# Mutating an antibody Fv against a DUF3592 protein

The target was a DUF3592 domain-containing protein from Gammaproteobacteria. Its site consisted mostly of loops, with a small contribution from strands.

Target sequence: MLAIIFSSDAFAGYNANFDGKVKRVITYTYSTQILIEVENQPTSHPECTVFGLMVIDPDTPDNIRQLVLTRLMTAYATGEVVTIGYDNKGSCVNGRMKVFRVG

Starting antibody Fv: VH: QVQLVQSGAEVKKPGASVKVSCRASGYNFFKYFISWVRQAPGQGLEWMGWIDPPTGETDYSQKLQGRVTMTTDTSTNTVYMELRTLQSDDTAVYYCARLVVEDPKSSGGLSMDVWGQGTTVTVSS VL: DVVMTQSPLSLPVTLGQPASISCRSSQSLVNRNGNNHVNWFQQGPGQSPRRLIYKGSNRDSGVPDRFSGSGSGTDFTLKISRVEAEDVGVYYCMQHKTRYGTFGGGTKVEIK

Co-folded model of the target and the binder:
């Protein structure tokens, strides 16, 4: 058990996955949030209440948020099926389920 | 000052539709959802659904799914609620309200902090 | 849908005396952080609803401190420590912790 095996999976805050194609990627000029729509995204959640779009947390560090956006744009442009990681017990931002993993 | 101003009273026949407007001012229209709530004469409040103005995303109560459509005009900061196939039991005061998440980092719980003045819709033959 | 049950339906009260309104939900409204996601609204005669309390116990801006919300899980209470004439109206509890928001049936407060 190396320090790498203590990786972000136990500390990433996500515990569930689904697969789908990215249908929308939305950015704003007045907020650092990124909203996405993905096939097969959950429509129920014990804590979150808004199920149309999922969110990349606006407080994600800028360099990481840019990497995630790039990954999403590539998946969107190619029609690739990606795996989305999320927390099926919590982790809402403005009522939406937070995305922890793309790809 | 946050304000929601609604269109005037409507009288309709059964089977018609009605479209009520709600114009927002005093805040960033793109940062908050708008919810609709109605109240039949002498009755309580009934949640109808909400719309997210920048994305057009909506969610409707199961009772009204299929009869209600909410839309926006972002050039005028206005939300519309259309209710089709009206019946006499749709007679009510219709309110719009600004929908907020009061604990945005820890939960998805929603609330309504600012309400419009209400629009009376009367459905009679 | 989450059912919100209010009692009493009618609450005649003497000016200056306390009033208490009960609301029970058909499922827990507490989140993982312990916050109770119940809202309270006041509707004066002929007026739009006004938010009084959010997240169980937080008074909205401009709401007098004679109003307080309490409770946990499925049982919630709105209290008015000293009823004033302007407090006449109907009070509603409401949840929107789940996808579909639901209101209680209302409690009419009137001066006897």
């Amino acid at each position: 058990m190396l320090a790498i095996i203590f990786s972000s999976d136990a500390f990433a805050g996500y515990n569930a996955n689904f697969d789908g194609k990215v249908k929308r990627v939305i950015t704003y000029t007045y907020s650092t949030q990124i909203l996405i729509e993905v096939e097969n995204q959950p429509t129920s959640h014990p804590e979150c209440t808004v199920f149309g779009l999922m969110v990349i947390d606006p407080d994600t560090p800028d360099n990481i948020r840019q990497l995630v956006l790039t990954r999403l744009m590539t998946a969107y442009a190619t029609g690739e099926v990606v795996t989305i990681g999320y927390d099926n017990k919590g982790s809402c931002v403005n009522g939406r389920m937070k995305v922890f993993r793309v790809g | 000052q946050v304000q929601l101003v609604q269109s005037g009273a409507e009288v309709k026949k059964p089977g018609a539709s009605v479209k009520v407007s709600c114009r927002a001012s005093g805040y960033n229209f793109f940062k908050y959802f708008i919810s609709w709530v109605r109240q039949a004469p002498g009755q309580g409040l009934e949640w109808m659904g909400w719309i997210d103005p920048p994305t057009g995303e909506t969610d409707y109560s199961q009772k009204l799914q299929g009869r209600v459509t909410m839309t926006t005009d972002t050039s005028t900061n206005t939300v519309y609620m259309e209710l089709r196939t009206l019946q006499s039991d749709d007679t009510a005061v219709y309110y719009c309200a600004r929908l907020v998440v009061e604990d945005p980092k820890s939960s998805g719980g929603l609330s309504m902090d600012v309400w419009g003045q209400g629009t009376t819709v009367t459905v009679s033959s | 849908d989450v059912v919100m049950t209010q009692s009493p339906l009618s609450l005649p009260v003497t000016l200056g005396q306390p009033a208490s309104i009960s609301c029970r939900s058909s499922q827990s409204l507490v989140n993982r952080n312990g916050n109770n996601h119940v809202n309270w609204f006041q509707q004066g005669p002929g007026q739009s609803p006004r938010r009084l309390i959010y997240k169980g116990s937080n008074r909205d801006s401009g709401v007098p401190d004679r109003f307080s919300g309490s409770g946990s899980g499925t049982d919630f209470t709105l209290k008015i420590s000293r009823v004033e004439a302007e407090d006449v109206g109907v009070y509603y509890c409401m949840q929107h912790k789940t996808r579909y928001g639901t209101f209680g049936g209302g409690t009419k407060v009137e001066i006897k």

Every structure and outcome here was computed, and none came from a binding measurement. The prefixes H: and L: mark the antibody's heavy and light chains, and unprefixed residues belong to the target. Numbering is sequential along each chain.

At the start, CDR-H2 lay against R24, V50, G52, L53 and R96, while CDR-H3 met E47, T49 and N94. The light chain reached T43, P46, E47, F51 and K89. Each mutant was built on and compared with the baseline, the best design so far.

## Mutant 1: S to G at H:107, T to L at L:98

H:S107 in CDR-H3 only grazed E47 and C92, as L:T98 in CDR-L3 did T49. Replacing both gave a predicted loss. The new residues remained marginal, with the glycine also brushing G95, so the contacts did not explain the result.

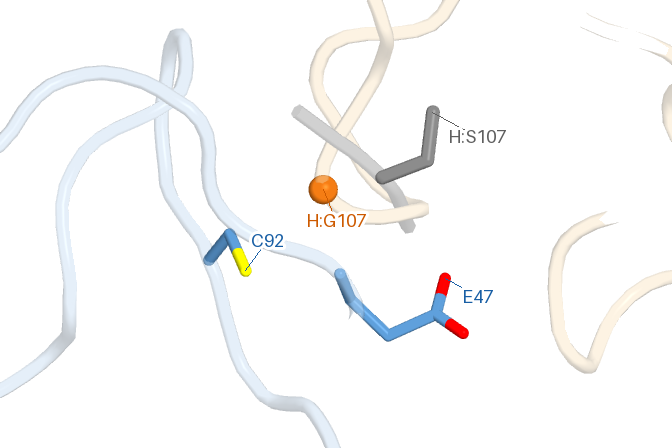
S to G at position H:107 near E47 and C92, with the old side chain gray, the new orange and target residues blue. Throughout, dashed lines are the polar contacts of just the one model drawn; the text goes by what most predictions agree on, which may be fewer bonds.

## Mutant 2: F to L at H:33

H:F33 in CDR-H1 rested against V50. Leucine left predicted binding about the same and was not adopted. It still met V50, suggesting that this hydrophobic contact did not require an aromatic ring.

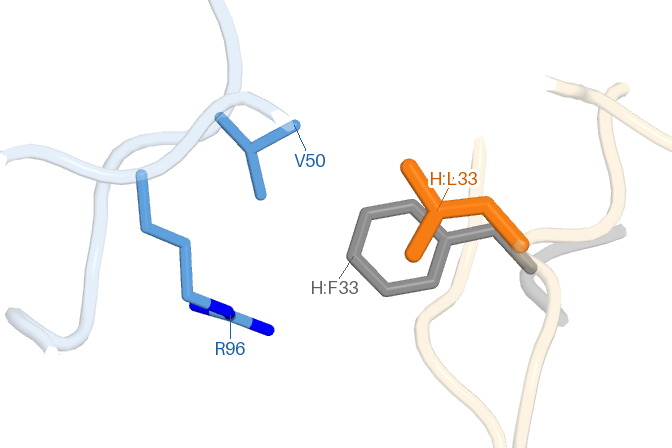
F to L at position H:33, with V50 and R96.

## Mutant 3: K to S at H:31

H:K31 in CDR-H1 had no persistent contact with the target. Serine was predicted to be neutral, and the baseline stood. It also lacked a partner, which probably explained why removing the charge mattered little.

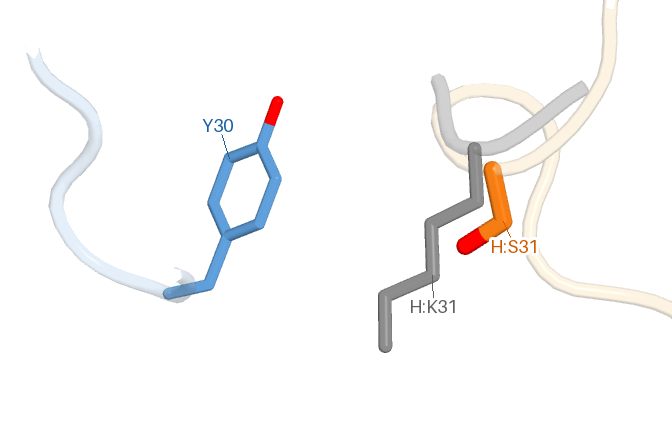
K to S at position H:31, with Y30.

## Mutant 4: V to I at H:101, G to K at H:108

In CDR-H3, H:V101 lay against N94, while the backbone of H:G108 hydrogen-bonded to T49 and to the backbone of E47. The pair produced a large predicted loss. No reliable complex emerged. Such a close backbone approach may have left little room for lysine, although the larger isoleucine could also have contributed.

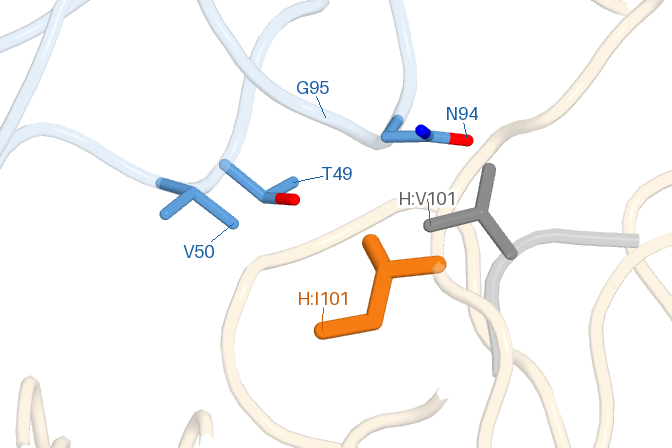
V to I at position H:101, with T49, V50, N94 and G95.

## Mutant 5: G to I at H:108, R to L at L:32

Like H:G108, L:R32 in CDR-L1 bonded to E47 through its backbone, and it also leaned on E47 and K89. This mutant was predicted to bind far more weakly. Its placement was uncertain, but disturbing two partners of E47 at once was a plausible cause.

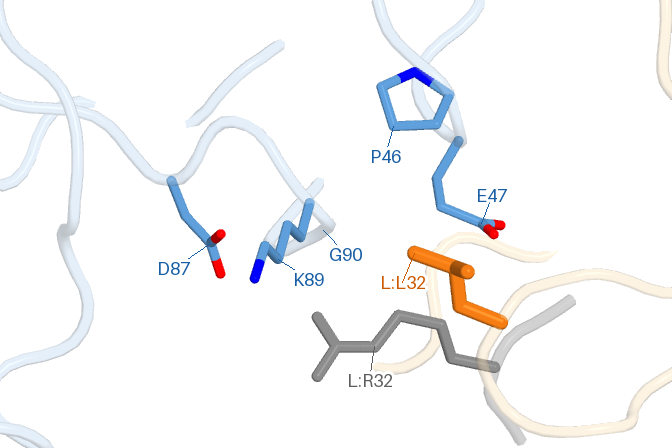
R to L at position L:32, with P46, E47, D87, K89 and G90.

## Mutant 6: G to A at H:108, R to N at L:99

H:G108 held E47 and T49, while L:R99 in CDR-L3 lay against F51 and hydrogen-bonded to the T43 backbone. These mutations were expected to hurt severely, and they left no dependable structure. Even a methyl group may have disturbed the glycine's loop, or asparagine may have been too short to replace arginine.

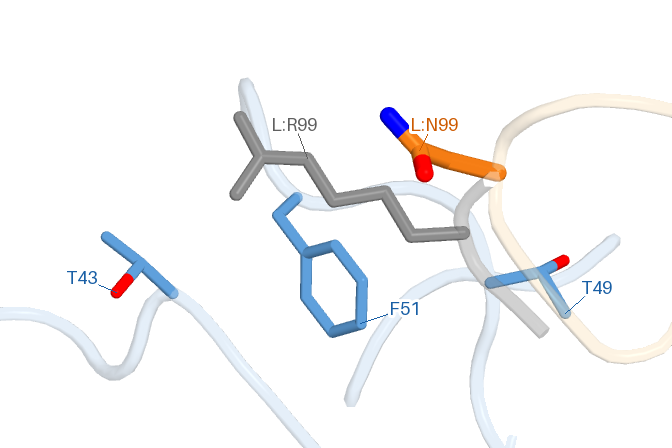
R to N at position L:99, with T43, T49 and F51.

## Mutant 7: T to S at H:55, N to D at L:31

H:T55 in CDR-H2 touched I26 and L53, and its backbone bonded to R24. L:N31 in CDR-L1 only brushed E47. The result was a predicted gain, and both mutations entered the baseline.

Serine kept the R24 bond but gave up threonine's packing, while H:P54 now met Y28 and H:F33 met R96. Losing a methyl group may have let the loop settle differently. L:D31 placed a negative charge near E47, normally an unfavorable arrangement, but neither mutation was tested alone.

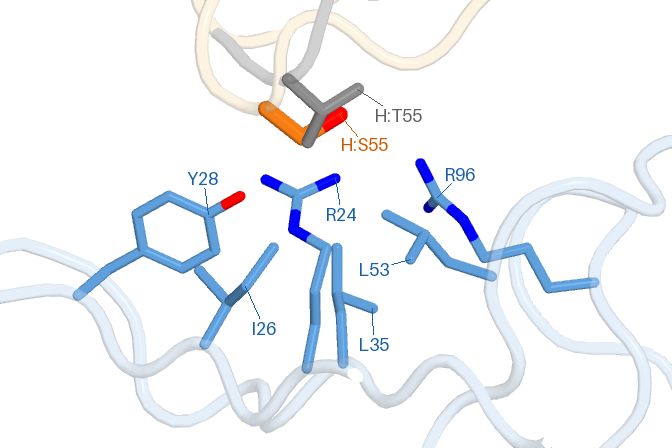
T to S at position H:55, with R24, I26, Y28 and L53.

## Mutant 8: Y to H at H:32, V to Q at L:30

Neither H:Y32 in CDR-H1 nor L:V30 in CDR-L1 engaged the target consistently. The mutant was predicted to bind more tightly and became the baseline. Neither replacement found a steady partner, and H:F33 lost its contact with R96, so the contacts left the gain unexplained.

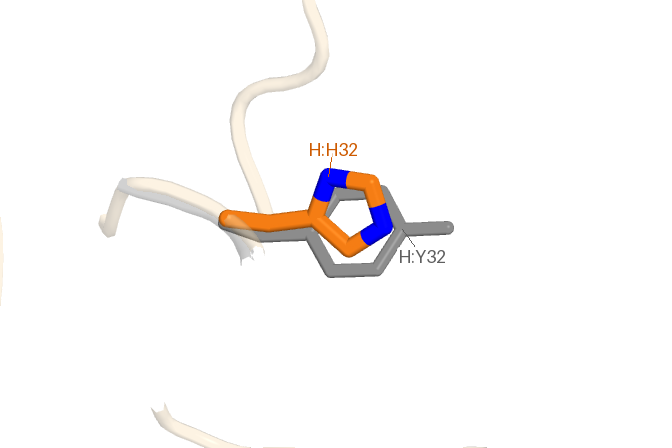
Y to H at position H:32, with no target residue near enough to draw.

## Mutant 9: S to D at H:55

H:S55 bonded to R24 through its backbone. Aspartate brought a predicted loss. It formed a hydrogen bond to Y28, but the R24 bond disappeared, as did the packing between H:P54 and Y28. The new bond apparently did not repay those two losses.

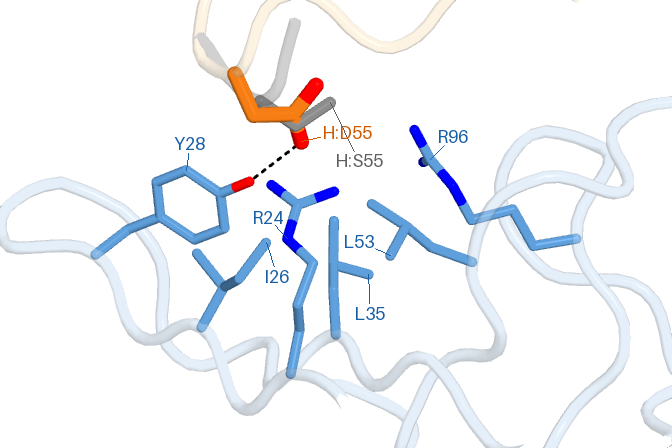
S to D at position H:55, with R24, Y28 and R96.

## Mutant 10: G to H at H:108, R to N at L:32

H:G108 still bonded to E47 and T49. L:R32 retained its original contacts and by now also bonded to the K89 backbone. A large predicted loss followed their replacement.

Histidine pressed against E47 and C92 without either of glycine's hydrogen bonds, and H:P104 lost its backbone bond with N94. Asparagine preserved most of arginine's contacts and added a bond to E47. Disruption of CDR-H3 was therefore the likelier cause, consistent with all four mutants that replaced H:G108, though each carried a second mutation.

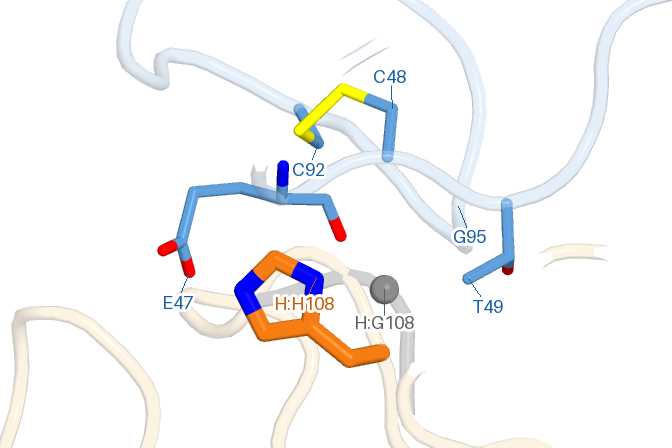
G to H at position H:108, with E47, T49 and C92.

## Mutant 11: P to E at H:54

H:P54 in CDR-H2 rested on Y28. Glutamate was expected to help and was carried forward. It lay against both Y28 and Y30 and hydrogen-bonded to Y30 and Q33, although L:R99 lost its bond to T43. Glutamate probably suited this patch because its methylene groups could meet the aromatic rings while its carboxylate accepted hydrogen bonds.

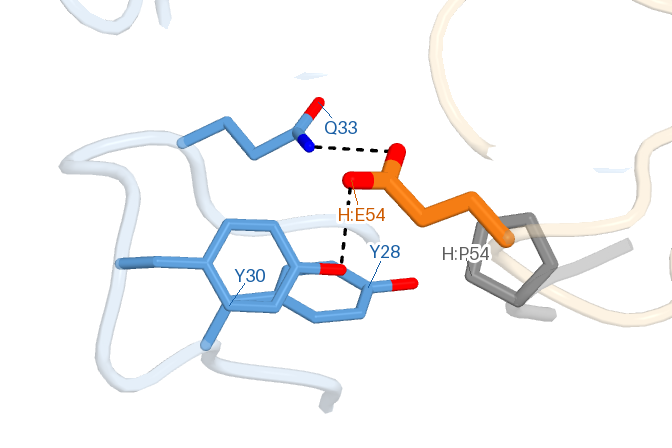
P to E at position H:54, with Y28, Y30 and Q33.

## Mutant 12: R to Y at L:99

L:R99 now had only its packing against F51. With tyrosine, the antibody was predicted to bind much more weakly and could not be placed reliably. Arginine's reach, flexibility or charge may have mattered more than that contact suggested, which would also fit the asparagine of mutant 6.

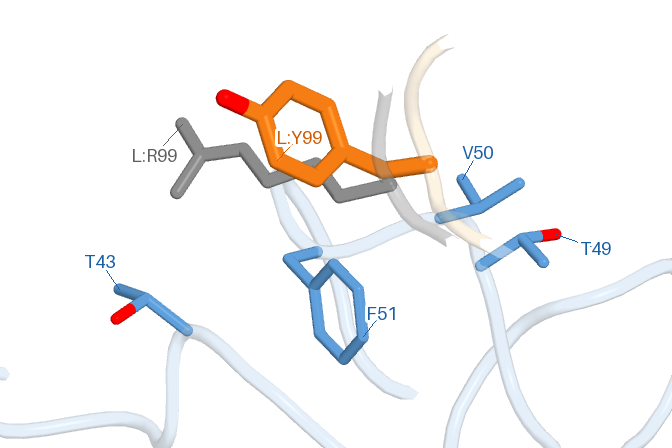
R to Y at position L:99, overlaid on the baseline pose, with T43, T49, V50 and F51.

## Mutant 13: E to K at H:57, R to P at L:32

H:E57 in CDR-H2 nestled against G52 and L53, hydrogen-bonded to their backbones and formed a salt bridge with R96. L:R32 contacted E47, K89 and G90. The predicted loss was large, with no trustworthy arrangement to inspect. Lysine may have repelled R96, while proline may have distorted CDR-L1.

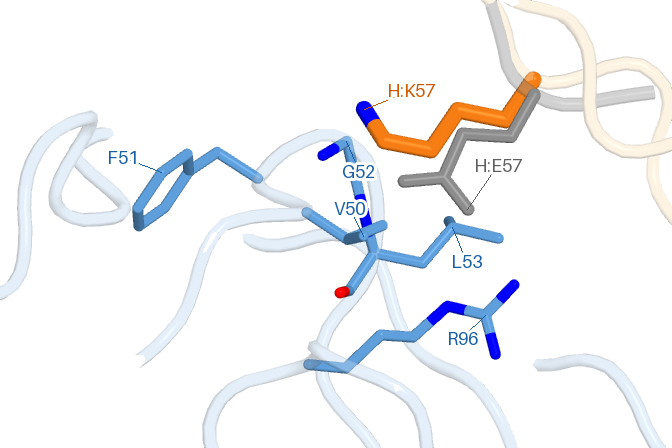
E to K at position H:57, overlaid on the baseline pose, with G52, L53 and R96.

## Mutant 14: E to R at H:57

Here H:E57, the partner of G52, L53 and R96, was changed alone. Arginine was expected to hurt greatly. The complex was again uncertain, but this position by itself was enough to cause the loss. A cation presumably could neither accept the backbone hydrogen bonds nor pair with R96.

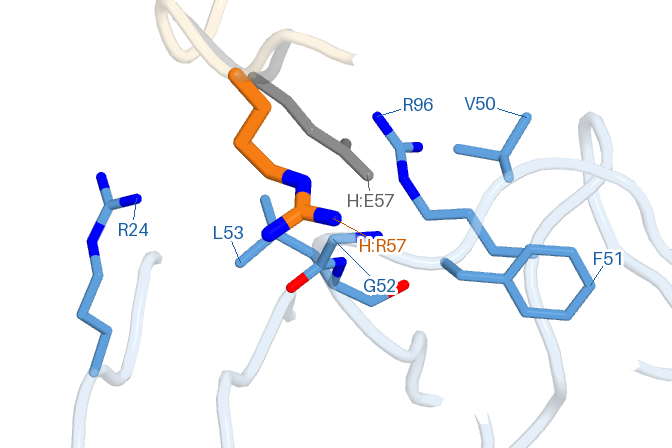
E to R at position H:57, overlaid on the baseline pose, with R24, G52, L53 and R96.

## Mutant 15: F to L at H:30, D to E at L:31

H:F30 in CDR-H1, initially packed against Y30, now only skimmed it, and L:D31 sat near the like charge of E47. The mutant was predicted to bind more weakly. Leucine grazed Y30 and glutamate grazed E47, and these faint contacts offered no clear explanation.

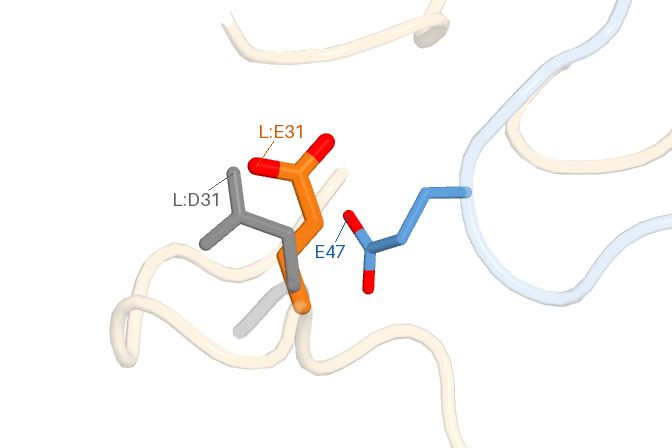
D to E at position L:31, with E47.

## Mutant 16: E to G at H:57, P to K at H:104

H:E57 engaged G52, L53 and R96, while H:P104 in CDR-H3 shared a backbone hydrogen bond with N94. Together the mutations gave a large predicted loss. Lysine kept the N94 bond, but glycine retained none of glutamate's contacts. New packing of H:L110 against V50 and a restored bond from L:R99 to T43 did not compensate. The missing carboxylate, common to all three H:57 mutants, was the likeliest cause.

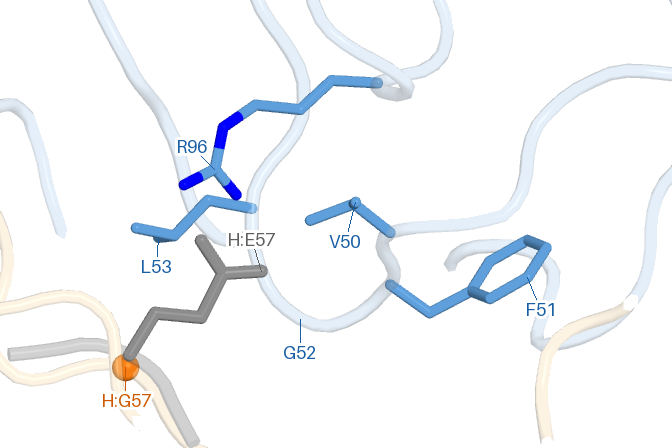
E to G at position H:57, with G52, L53 and R96.

## The final design

Mutant 11 was the best overall, with a large predicted gain over the start. It carried Y to H at H:32, P to E at H:54, T to S at H:55, V to Q at L:30 and N to D at L:31. Its confidently modelled interface also included a salt bridge between H:K105 and D59.

Final sequence: VH: QVQLVQSGAEVKKPGASVKVSCRASGYNFFKHFISWVRQAPGQGLEWMGWIDPESGETDYSQKLQGRVTMTTDTSTNTVYMELRTLQSDDTAVYYCARLVVEDPKSSGGLSMDVWGQGTTVTVSS VL: DVVMTQSPLSLPVTLGQPASISCRSSQSLQDRNGNNHVNWFQQGPGQSPRRLIYKGSNRDSGVPDRFSGSGSGTDFTLKISRVEAEDVGVYYCMQHKTRYGTFGGGTKVEIK

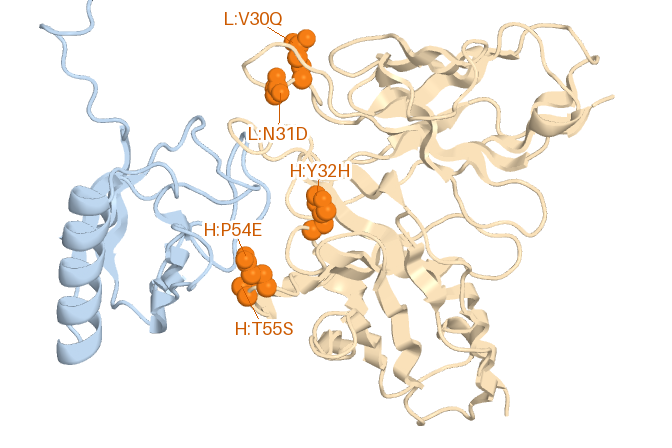
The final complex, with the target pale blue, the binder pale orange and side chains that differ from the start as orange spheres.

## What this target wants from a binder

The predictions favored an acidic CDR-H2, with glutamate at H:57 for R96 and the backbones of G52 and L53, and glutamate at H:54 for Y28, Y30 and Q33. They also favored arginine at L:99 against F51. Single mutations supported each of these choices. Evidence from paired mutations pointed to glycine at H:108, for backbone bonds to E47 and T49, and to serine at H:55 beside R24.

Around these positions, V50 accepted either phenylalanine or leucine at H:33. H:W50 against V50, H:D52 against R96 and H:L110 against T49 were never varied. H:V101 and H:P104 at N94, and L:R32 at E47 and K89, were never varied alone.

The predictions argued against a positive charge or glycine at H:57, aspartate at H:55, tyrosine at L:99 and, probably, any added side chain at H:108.